Scientist: A methionine, long, flexible and oily, sits on a helix among leucines and lysines at this site on an archaeal SCP2 domain-containing protein. The target sequence is: MVKYLSTEWAEQAKKKILTELDKAKDLKNMNASLLNVVQNVPPDNKTVYFYFKFVDGNLEELITGSDESIKQKNAEFTITGDYTTFVKISDGTTSSAMALLKGRVKLAGNKMKALTITKPIDTFNACIKKIETEY

The starting design, a helical minibinder of 81 residues, is: DDLFAQAERALERPGDEKPEELAVLLVEAMPTAPFEEKRRYVDLAIRILRAISDDSDEAEEWAEELARSFDEQERRRRRRR

The two are predicted to dock like this:
Amino acid sequence: MVKYLSTEWAEQAKKKILTELDKAKDLKNMNASLLNVVQNVPPDNKTVYFYFKFVDGNLEELITGSDESIKQKNAEFTITGDYTTFVKISDGTTSSAMALLKGRVKLAGNKMKALTITKPIDTFNACIKKIETEY
Amino acid sequence: DDLFAQAERALERPGDEKPEELAVLLVEAMPTAPFEEKRRYVDLAIRILRAISDDSDEAEEWAEELARSFDEQERRRRRRR
Repeated sequence: MVKYLSTEWAEQAKKKILTELDKAKDLKNMNASLLNVVQNVPPDNKTVYFYFKFVDGNLEELITGSDESIKQKNAEFTITGDYTTFVKISDGTTSSAMALLKGRVKLAGNKMKALTITKPIDTFNACIKKIETEY
Repeated sequence: DDLFAQAERALERPGDEKPEELAVLLVEAMPTAPFEEKRRYVDLAIRILRAISDDSDEAEEWAEELARSFDEQERRRRRRR
């Protein structure tokens, strides 16, 4: 069992995506980079960044941490929200599309384009959900 | 079955979780819709956003961006002619 958003969690997420998902069938040859800004992360209620980038469905980068260098990534989309909302996305209680559409997270970036990738993003999240995670 | 008719019925007759599923289905259909139908899809998506959102300010930002994006696509299409 690994702590959500920890370095070990990120390593397991990367490994599962690379071994379990097909770039074309599952990830739809997606080209996207996303910076998740997770607010109020226990125990000290600090902000943790979760960045990932796909090129033609291939995972190019996946990193987590509080380091300002992660914040400085030139992500196409920035998704900001409370820790509890991100936990619900990660454990499958809600889809990322529904969190966006309900306004439970905020999106910076092209909204029309973000809607075109919700399906492969949900597949990505379903894969990560399989990690035995401590929240 | 027609996605518009399904969505309109769900919005007019409150029920279980169906409006949320229909919103996701519309989001999937909108990128592939014929250009002539895209305004209709955008208008319906905006109605769903307003109906299901927990944050009315965020819903209005989505609505404005969707409308603006469609207007920009329409302008580009006319310039190519």

How does it meet the target?

Colleague: Every structure and outcome here comes from prediction, with no binding measured experimentally. That methionine is the target's M112, touched by the binder's L66 and S69. Binder helices 2, 3 and 4 and a loop supply the contacts. Residues numbered 95 and up are the target's, and lower numbers are the binder's. Each mutant is compared with the parent sequence, the best design so far.

Scientist: What does V24M+E58K do?

Colleague: It is predicted to weaken binding greatly, leaving no reliable pose. V24 on helix 2 only grazes A97, while E58 on helix 4 rests against G103 and K106. Placing a lysine beside K106 may cause repulsion, though the longer methionine could also matter.

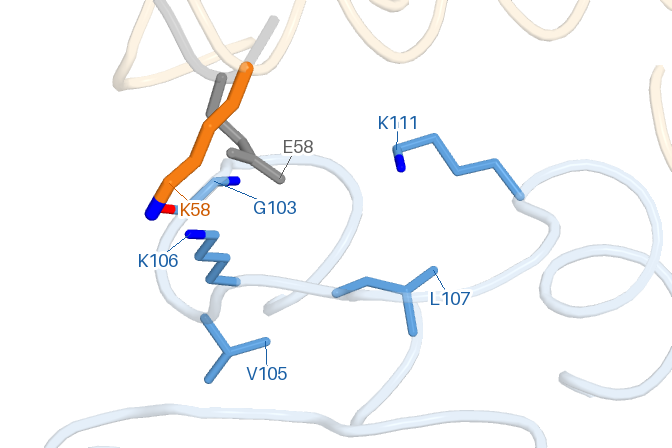
E58K near target G103, K106 and K111, with the old side chain gray, the new one orange and target residues blue. Here and below, any dashes link polar atoms that lie close in one sampled model; the text follows the consensus of the predictions, so the two can differ.

Scientist: And P31V+W62Q+E65R+S69K?

Colleague: That scores far below the parent sequence, and its placement is uncertain. The edits disturb P31 against T116, E65 against K111, S69 against M112, and W62, whose ring covers L100, L107, K111 and L115. Losing that ring while adding positive charge near K111 looks costly, but the effects cannot be separated.

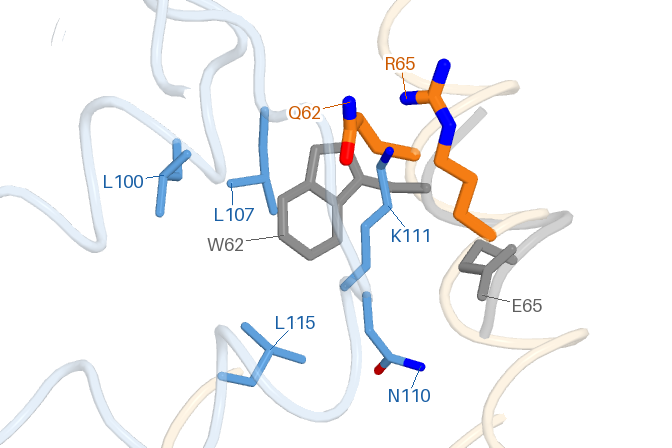
W62Q and E65R, laid onto the earlier pose, near target L100, K111 and L115.

Scientist: What about E20K+D54L?

Colleague: The pair is predicted to be strongly deleterious, with no dependable complex. E20 on helix 2 lies against M98. In the loop, D54 makes a salt bridge with R104 and a backbone-to-backbone hydrogen bond with K102. Both acids disappear beside a basic stretch of the target, which may explain it.

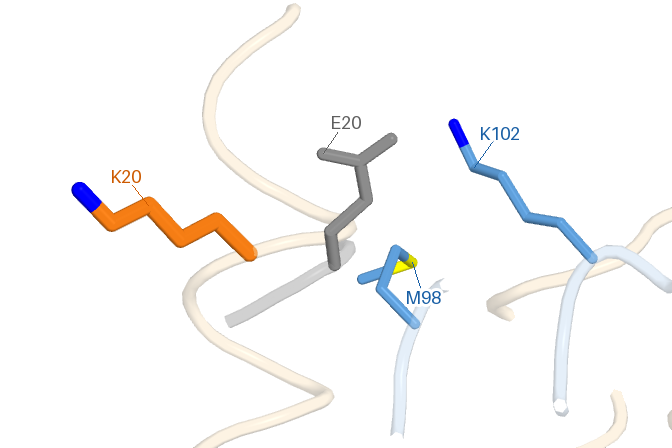
E20K beside target M98 and K102.

Scientist: How does V27L+E28S+W62Y+L66F fare?

Colleague: It scores far below, and no convincing pose emerges. In the parent sequence, V27 meets L115, E28 skims K119 and L66 meets M112. Tyrosine keeps position 62 aromatic but is smaller than tryptophan, while 27 and 66 grow, so the nonpolar surfaces may no longer match.

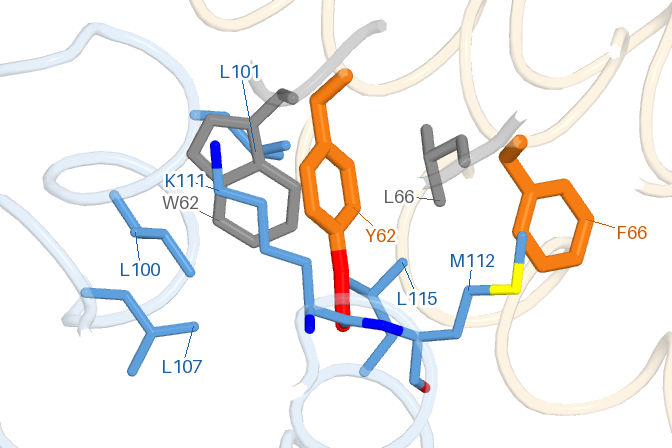
W62Y and L66F near target L100, M112 and L115.

Scientist: What happens with L49Q+D54Q?

Colleague: Predicted binding weakens sharply, and the binder has no clear position. L49 on helix 3 sits against L101, where a polar amide is probably a poor substitute. Glutamine at 54 also lacks the charge that pairs with R104. Either could be responsible.

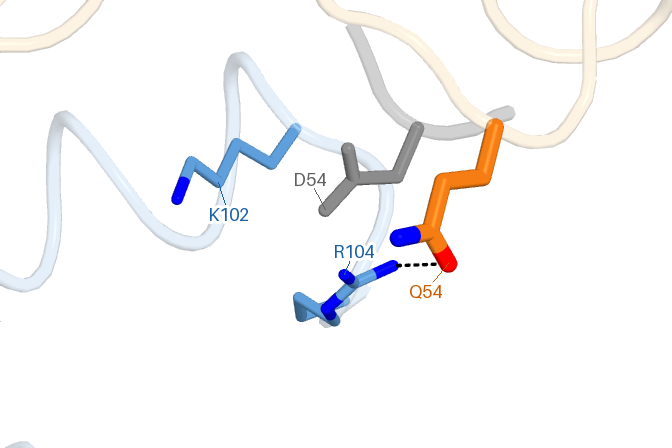
D54Q beside target K102 and R104.

Scientist: And V27F+P31N+W62D+E65D?

Colleague: This mutant scores far below the parent sequence, without a trustworthy pose. The contacts at stake include V27 with L115, P31 with T116 and E65 with K111. I suspect W62D, since it offers a small charged group to leucines that a broad ring otherwise covers, but it is not isolated.

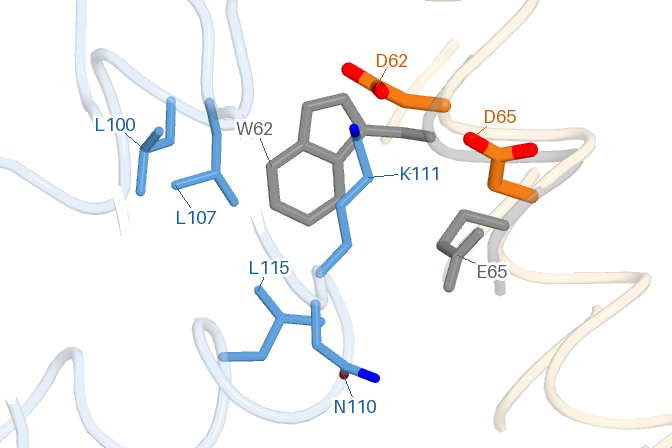
W62D and E65D, laid onto the earlier pose, near target L100, K111 and L115.

Scientist: What does E28R+D55N give?

Colleague: It is predicted to weaken binding, and the pose becomes uncertain. E28 only brushes K119, as the loop residue D55 does K102, G103 and K106. Such light contacts explain little, although acids can attract lysines without touching them closely.

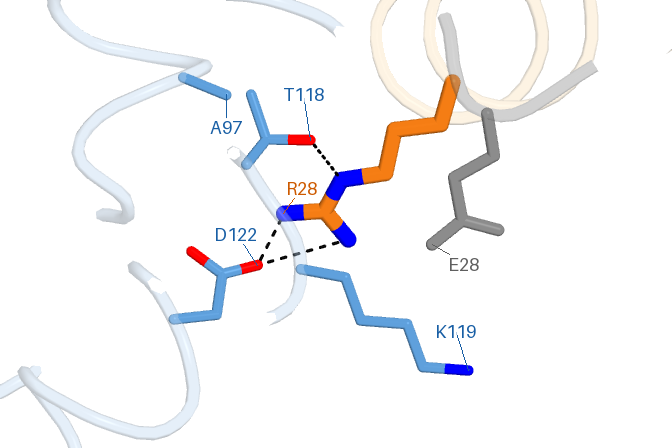
E28R near target T118, K119 and D122.

Scientist: How about E20D+S69K?

Colleague: It scores below the parent sequence. D20 keeps M98 and adds a hydrogen bond to S95, and K69 still touches M112. Elsewhere, W62 and E65 reach M112, and E61 forms a salt bridge with K111. These gains don't explain the decline, so added contacts alone are a poor guide.

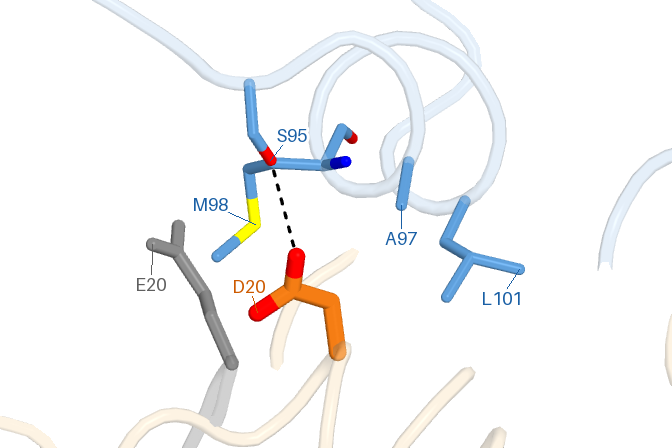
E20D, with the old binder laid onto the new pose, near target S95 and M98.

Scientist: And E20K by itself?

Colleague: It is predicted to be severely deleterious. The glutamate that lies against M98 becomes a lysine, and no reliable pose remains. Repulsion from nearby K102 is a plausible cause. This edit could account for the earlier E20K+D54L result, leaving the effect of D54L unknown.

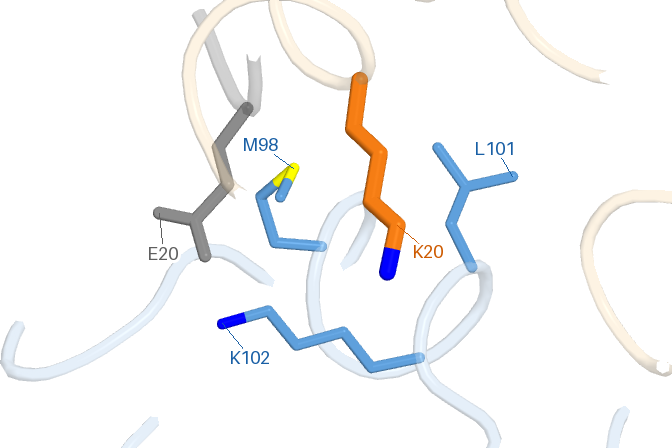
E20K near target M98, L101 and K102.

Scientist: What comes of M30T+E58M?

Colleague: The pair is predicted to be about neutral, so the parent sequence stays. On helix 2, position 30 gives up its faint touch on M112 and L115. M58 keeps G103 but loses K106, and S53 stops resting on K102. E61 gains a salt bridge with K111, perhaps compensating. An acid at 58 appears dispensable here.

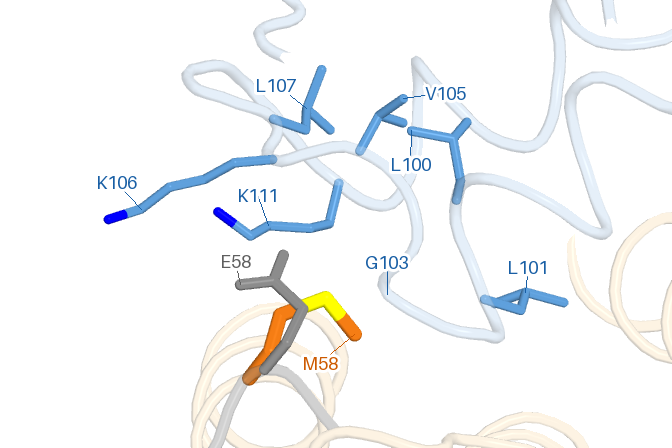
E58M near target G103, K106 and K111.

Scientist: What about E28L?

Colleague: It scores below, with no dependable placement. E28 hardly touches K119, so direct contact doesn't explain this. The glutamate may provide longer-range attraction or help keep helix 2 properly arranged.

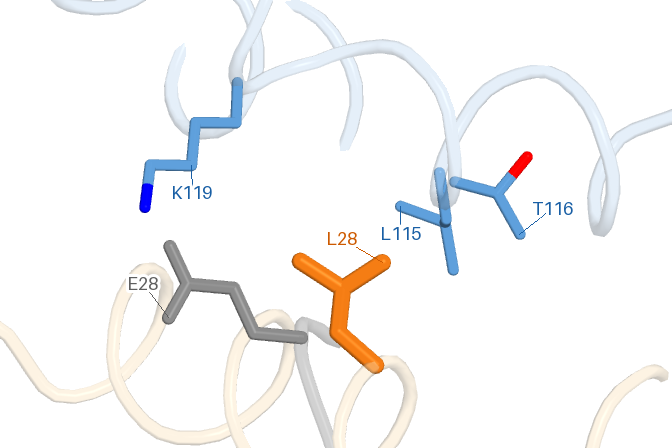
E28L near target L115, T116 and K119.

Scientist: And L49F?

Colleague: It is predicted to strengthen binding greatly, and becomes the parent sequence. Leucine reaches only L101, whereas phenylalanine spans L101, M112 and L115. The broad ring probably fills nonpolar space that leucine leaves open. Around it, E28 meets T116, I52 meets K102, and S53 hydrogen-bonds to the L101 backbone, while S53 loses its packing on K102 and S69 its packing on M112.

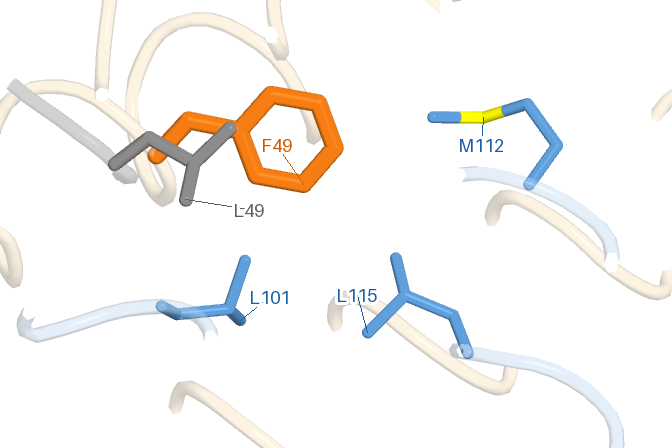
L49F among target L101, M112 and L115.

Scientist: How does E20A+E28I+A33G+E65Q do?

Colleague: It scores below the new parent sequence. A20 keeps M98 but loses A97, and I28 only grazes L115 and T116. Q65 retains packing and a backbone hydrogen bond with K111 but loses M112, and I52 leaves K102. Loop position 33 has no lasting contact either way. Thinner packing and the removal of three acids could both contribute.

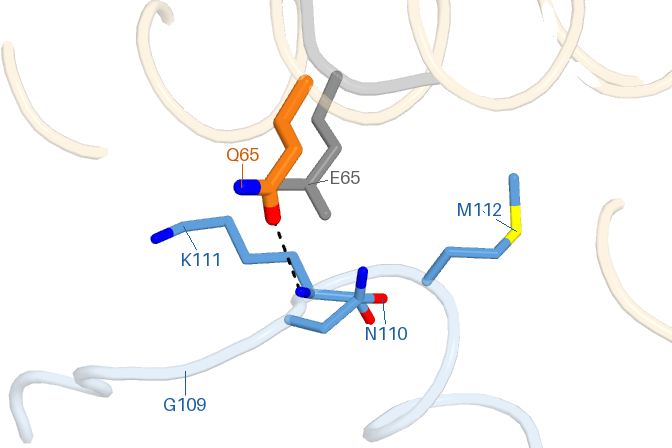
E65Q near target N110, K111 and M112.

Scientist: What does P31Y+L66A do?

Colleague: It is predicted to be beneficial, and both edits carry forward. P31 by now has no stable contact, but tyrosine reaches M112 and T116. The smaller A66 still touches M112 and may make room for that ring, though neither edit is isolated. M30 gains M112, E58 gains G103 and E65 gains N110. The E28 contact with T116, the I52 contact with K102 and the S53 hydrogen bond to L101 are lost.

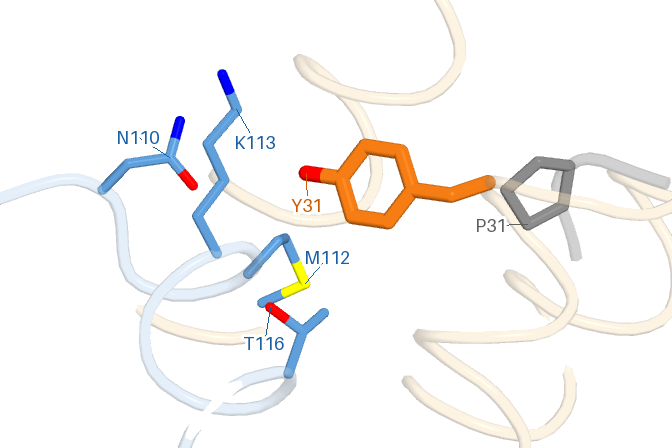
P31Y near target M112, K113 and T116.

Scientist: And V24I+V42A?

Colleague: Binding is predicted to weaken. V24 rests on L115 in this parent sequence, and isoleucine contacts A97 instead, so even one extra carbon may spoil the fit. Position 42 on helix 3 has no consistent target contact, so any effect there is presumably indirect.

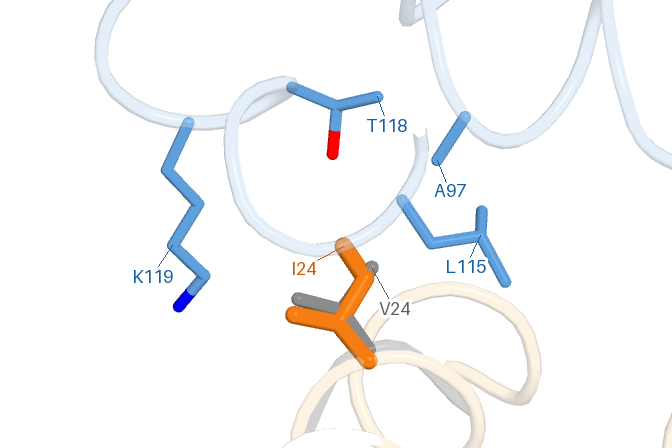
V24I near target A97 and L115.

Scientist: What about E20Y+V24L+E28A+E65S?

Colleague: It scores far below the parent sequence. Y20 trades A97 for L101 and K102 while keeping M98, and L24 touches both A97 and L115. A28 loses its slight contact with T116. S65 touches K111 and M112 but gives up N110 and the hydrogen bond to the K111 backbone. V27 gains L115, and D54 a backbone hydrogen bond with K102. The contacts don't account for so large a drop, though the acids at 20 and 28 are again missing.

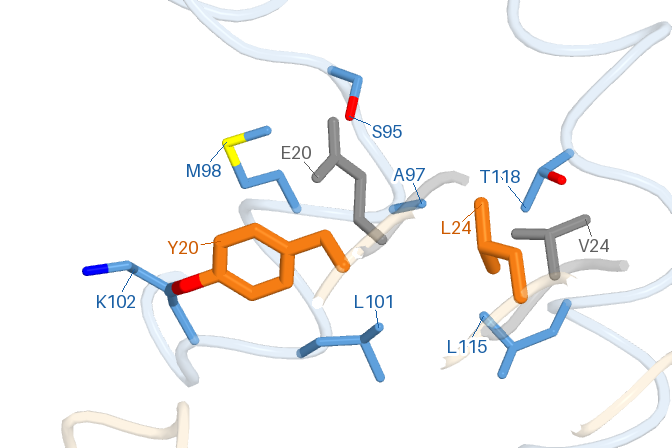
E20Y and V24L near target M98, L101, K102 and L115.

Scientist: How does A29G+V42A+E65S+S69L fare?

Colleague: It is predicted to strengthen binding, and all four edits join the parent sequence. S69 barely reaches M112, while leucine settles against it, a natural partner for methionine. S65 again exchanges N110 and the hydrogen bond for M112, and positions 29 and 42 make no lasting contact. V27 gains L115 and I52 gains K102, while M30 leaves M112 and D54 loses its bridge to R104. S69L is a plausible contributor, but it is not isolated. V42A and E65S also appear in poorer mutants, so a group's result is no verdict on each member.

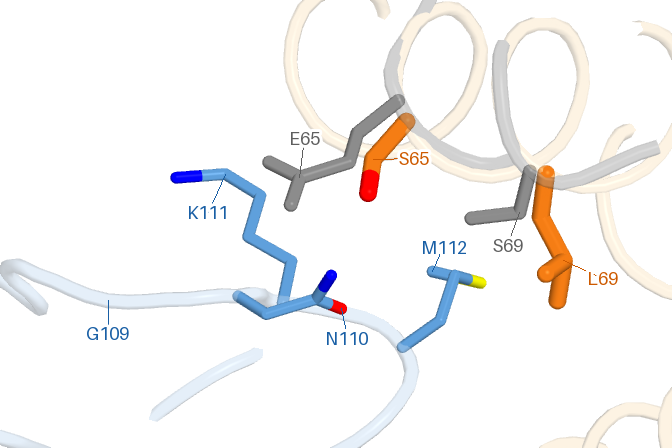
E65S and S69L near target N110, K111 and M112.

Scientist: And I52Y+S53T+D54N+E61I?

Colleague: That is predicted to be deleterious. I52 lies against L101 and K102, with a backbone hydrogen bond to K102, whereas tyrosine only skims them. T53 just brushes L101. N54 and I61 still touch K102 and K111 respectively, and N54 hydrogen-bonds to the K102 backbone, but both salt bridges are gone. V24 and V27 also lose L115, and E58 loses G103. Lost charge pairing and looser packing probably both matter.

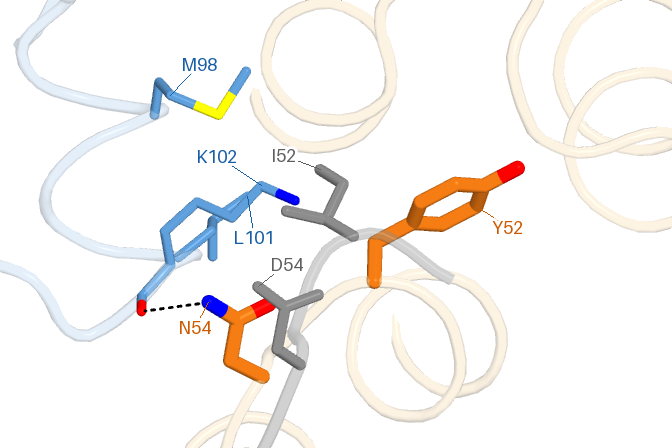
I52Y and D54N near target M98, L101 and K102.

Scientist: Which design is best overall?

Colleague: The one carrying A29G+P31Y+V42A+L49F+E65S+L66A+S69L. It scores far above the start, and its interface is predicted with confidence. Its sequence is: DDLFAQAERALERPGDEKPEELAVLLVEGMYTAPFEEKRRYADLAIRIFRAISDDSDEAEEWAESAARLFDEQERRRRRRR

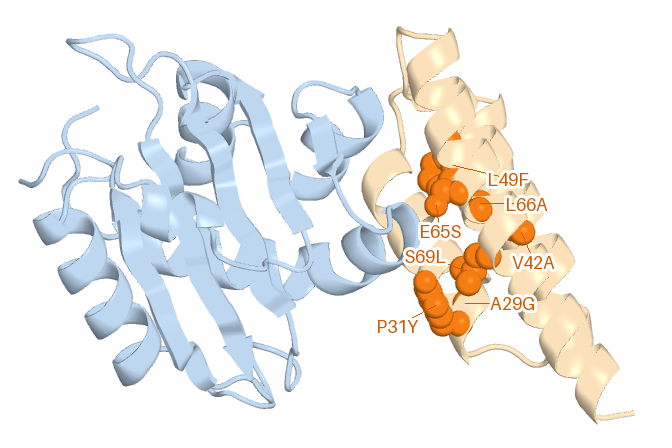
The final complex, target pale blue and binder pale orange, with side chains that differ from the start as orange spheres.

Scientist: So what does this target want from a binder?

Colleague: The predictions favor nonpolar cover over L101, M112 and L115. Phenylalanine at 49 spans all three and is the only improvement traced to a single edit. W62 covers them too, along with L100 and K111. Y31, small residues at 65 and 66, and L69 surround M112, though they arrive in groups. Compact valines at 24 and 27 meet L115, and I52 fits against L101 and K102.

Around that patch, the predictions favor acids facing lysines: D54 with K102, E61 with K111 and, less critically, E58 with K106. They also favor keeping glutamate at 20 and 28, where E20K and E28L are each deleterious alone. With less certainty, because the edits come combined, they argue against replacing W62, putting a polar residue at 49, enlarging 24, 27 or 52, or adding positive charge beside the target's lysines.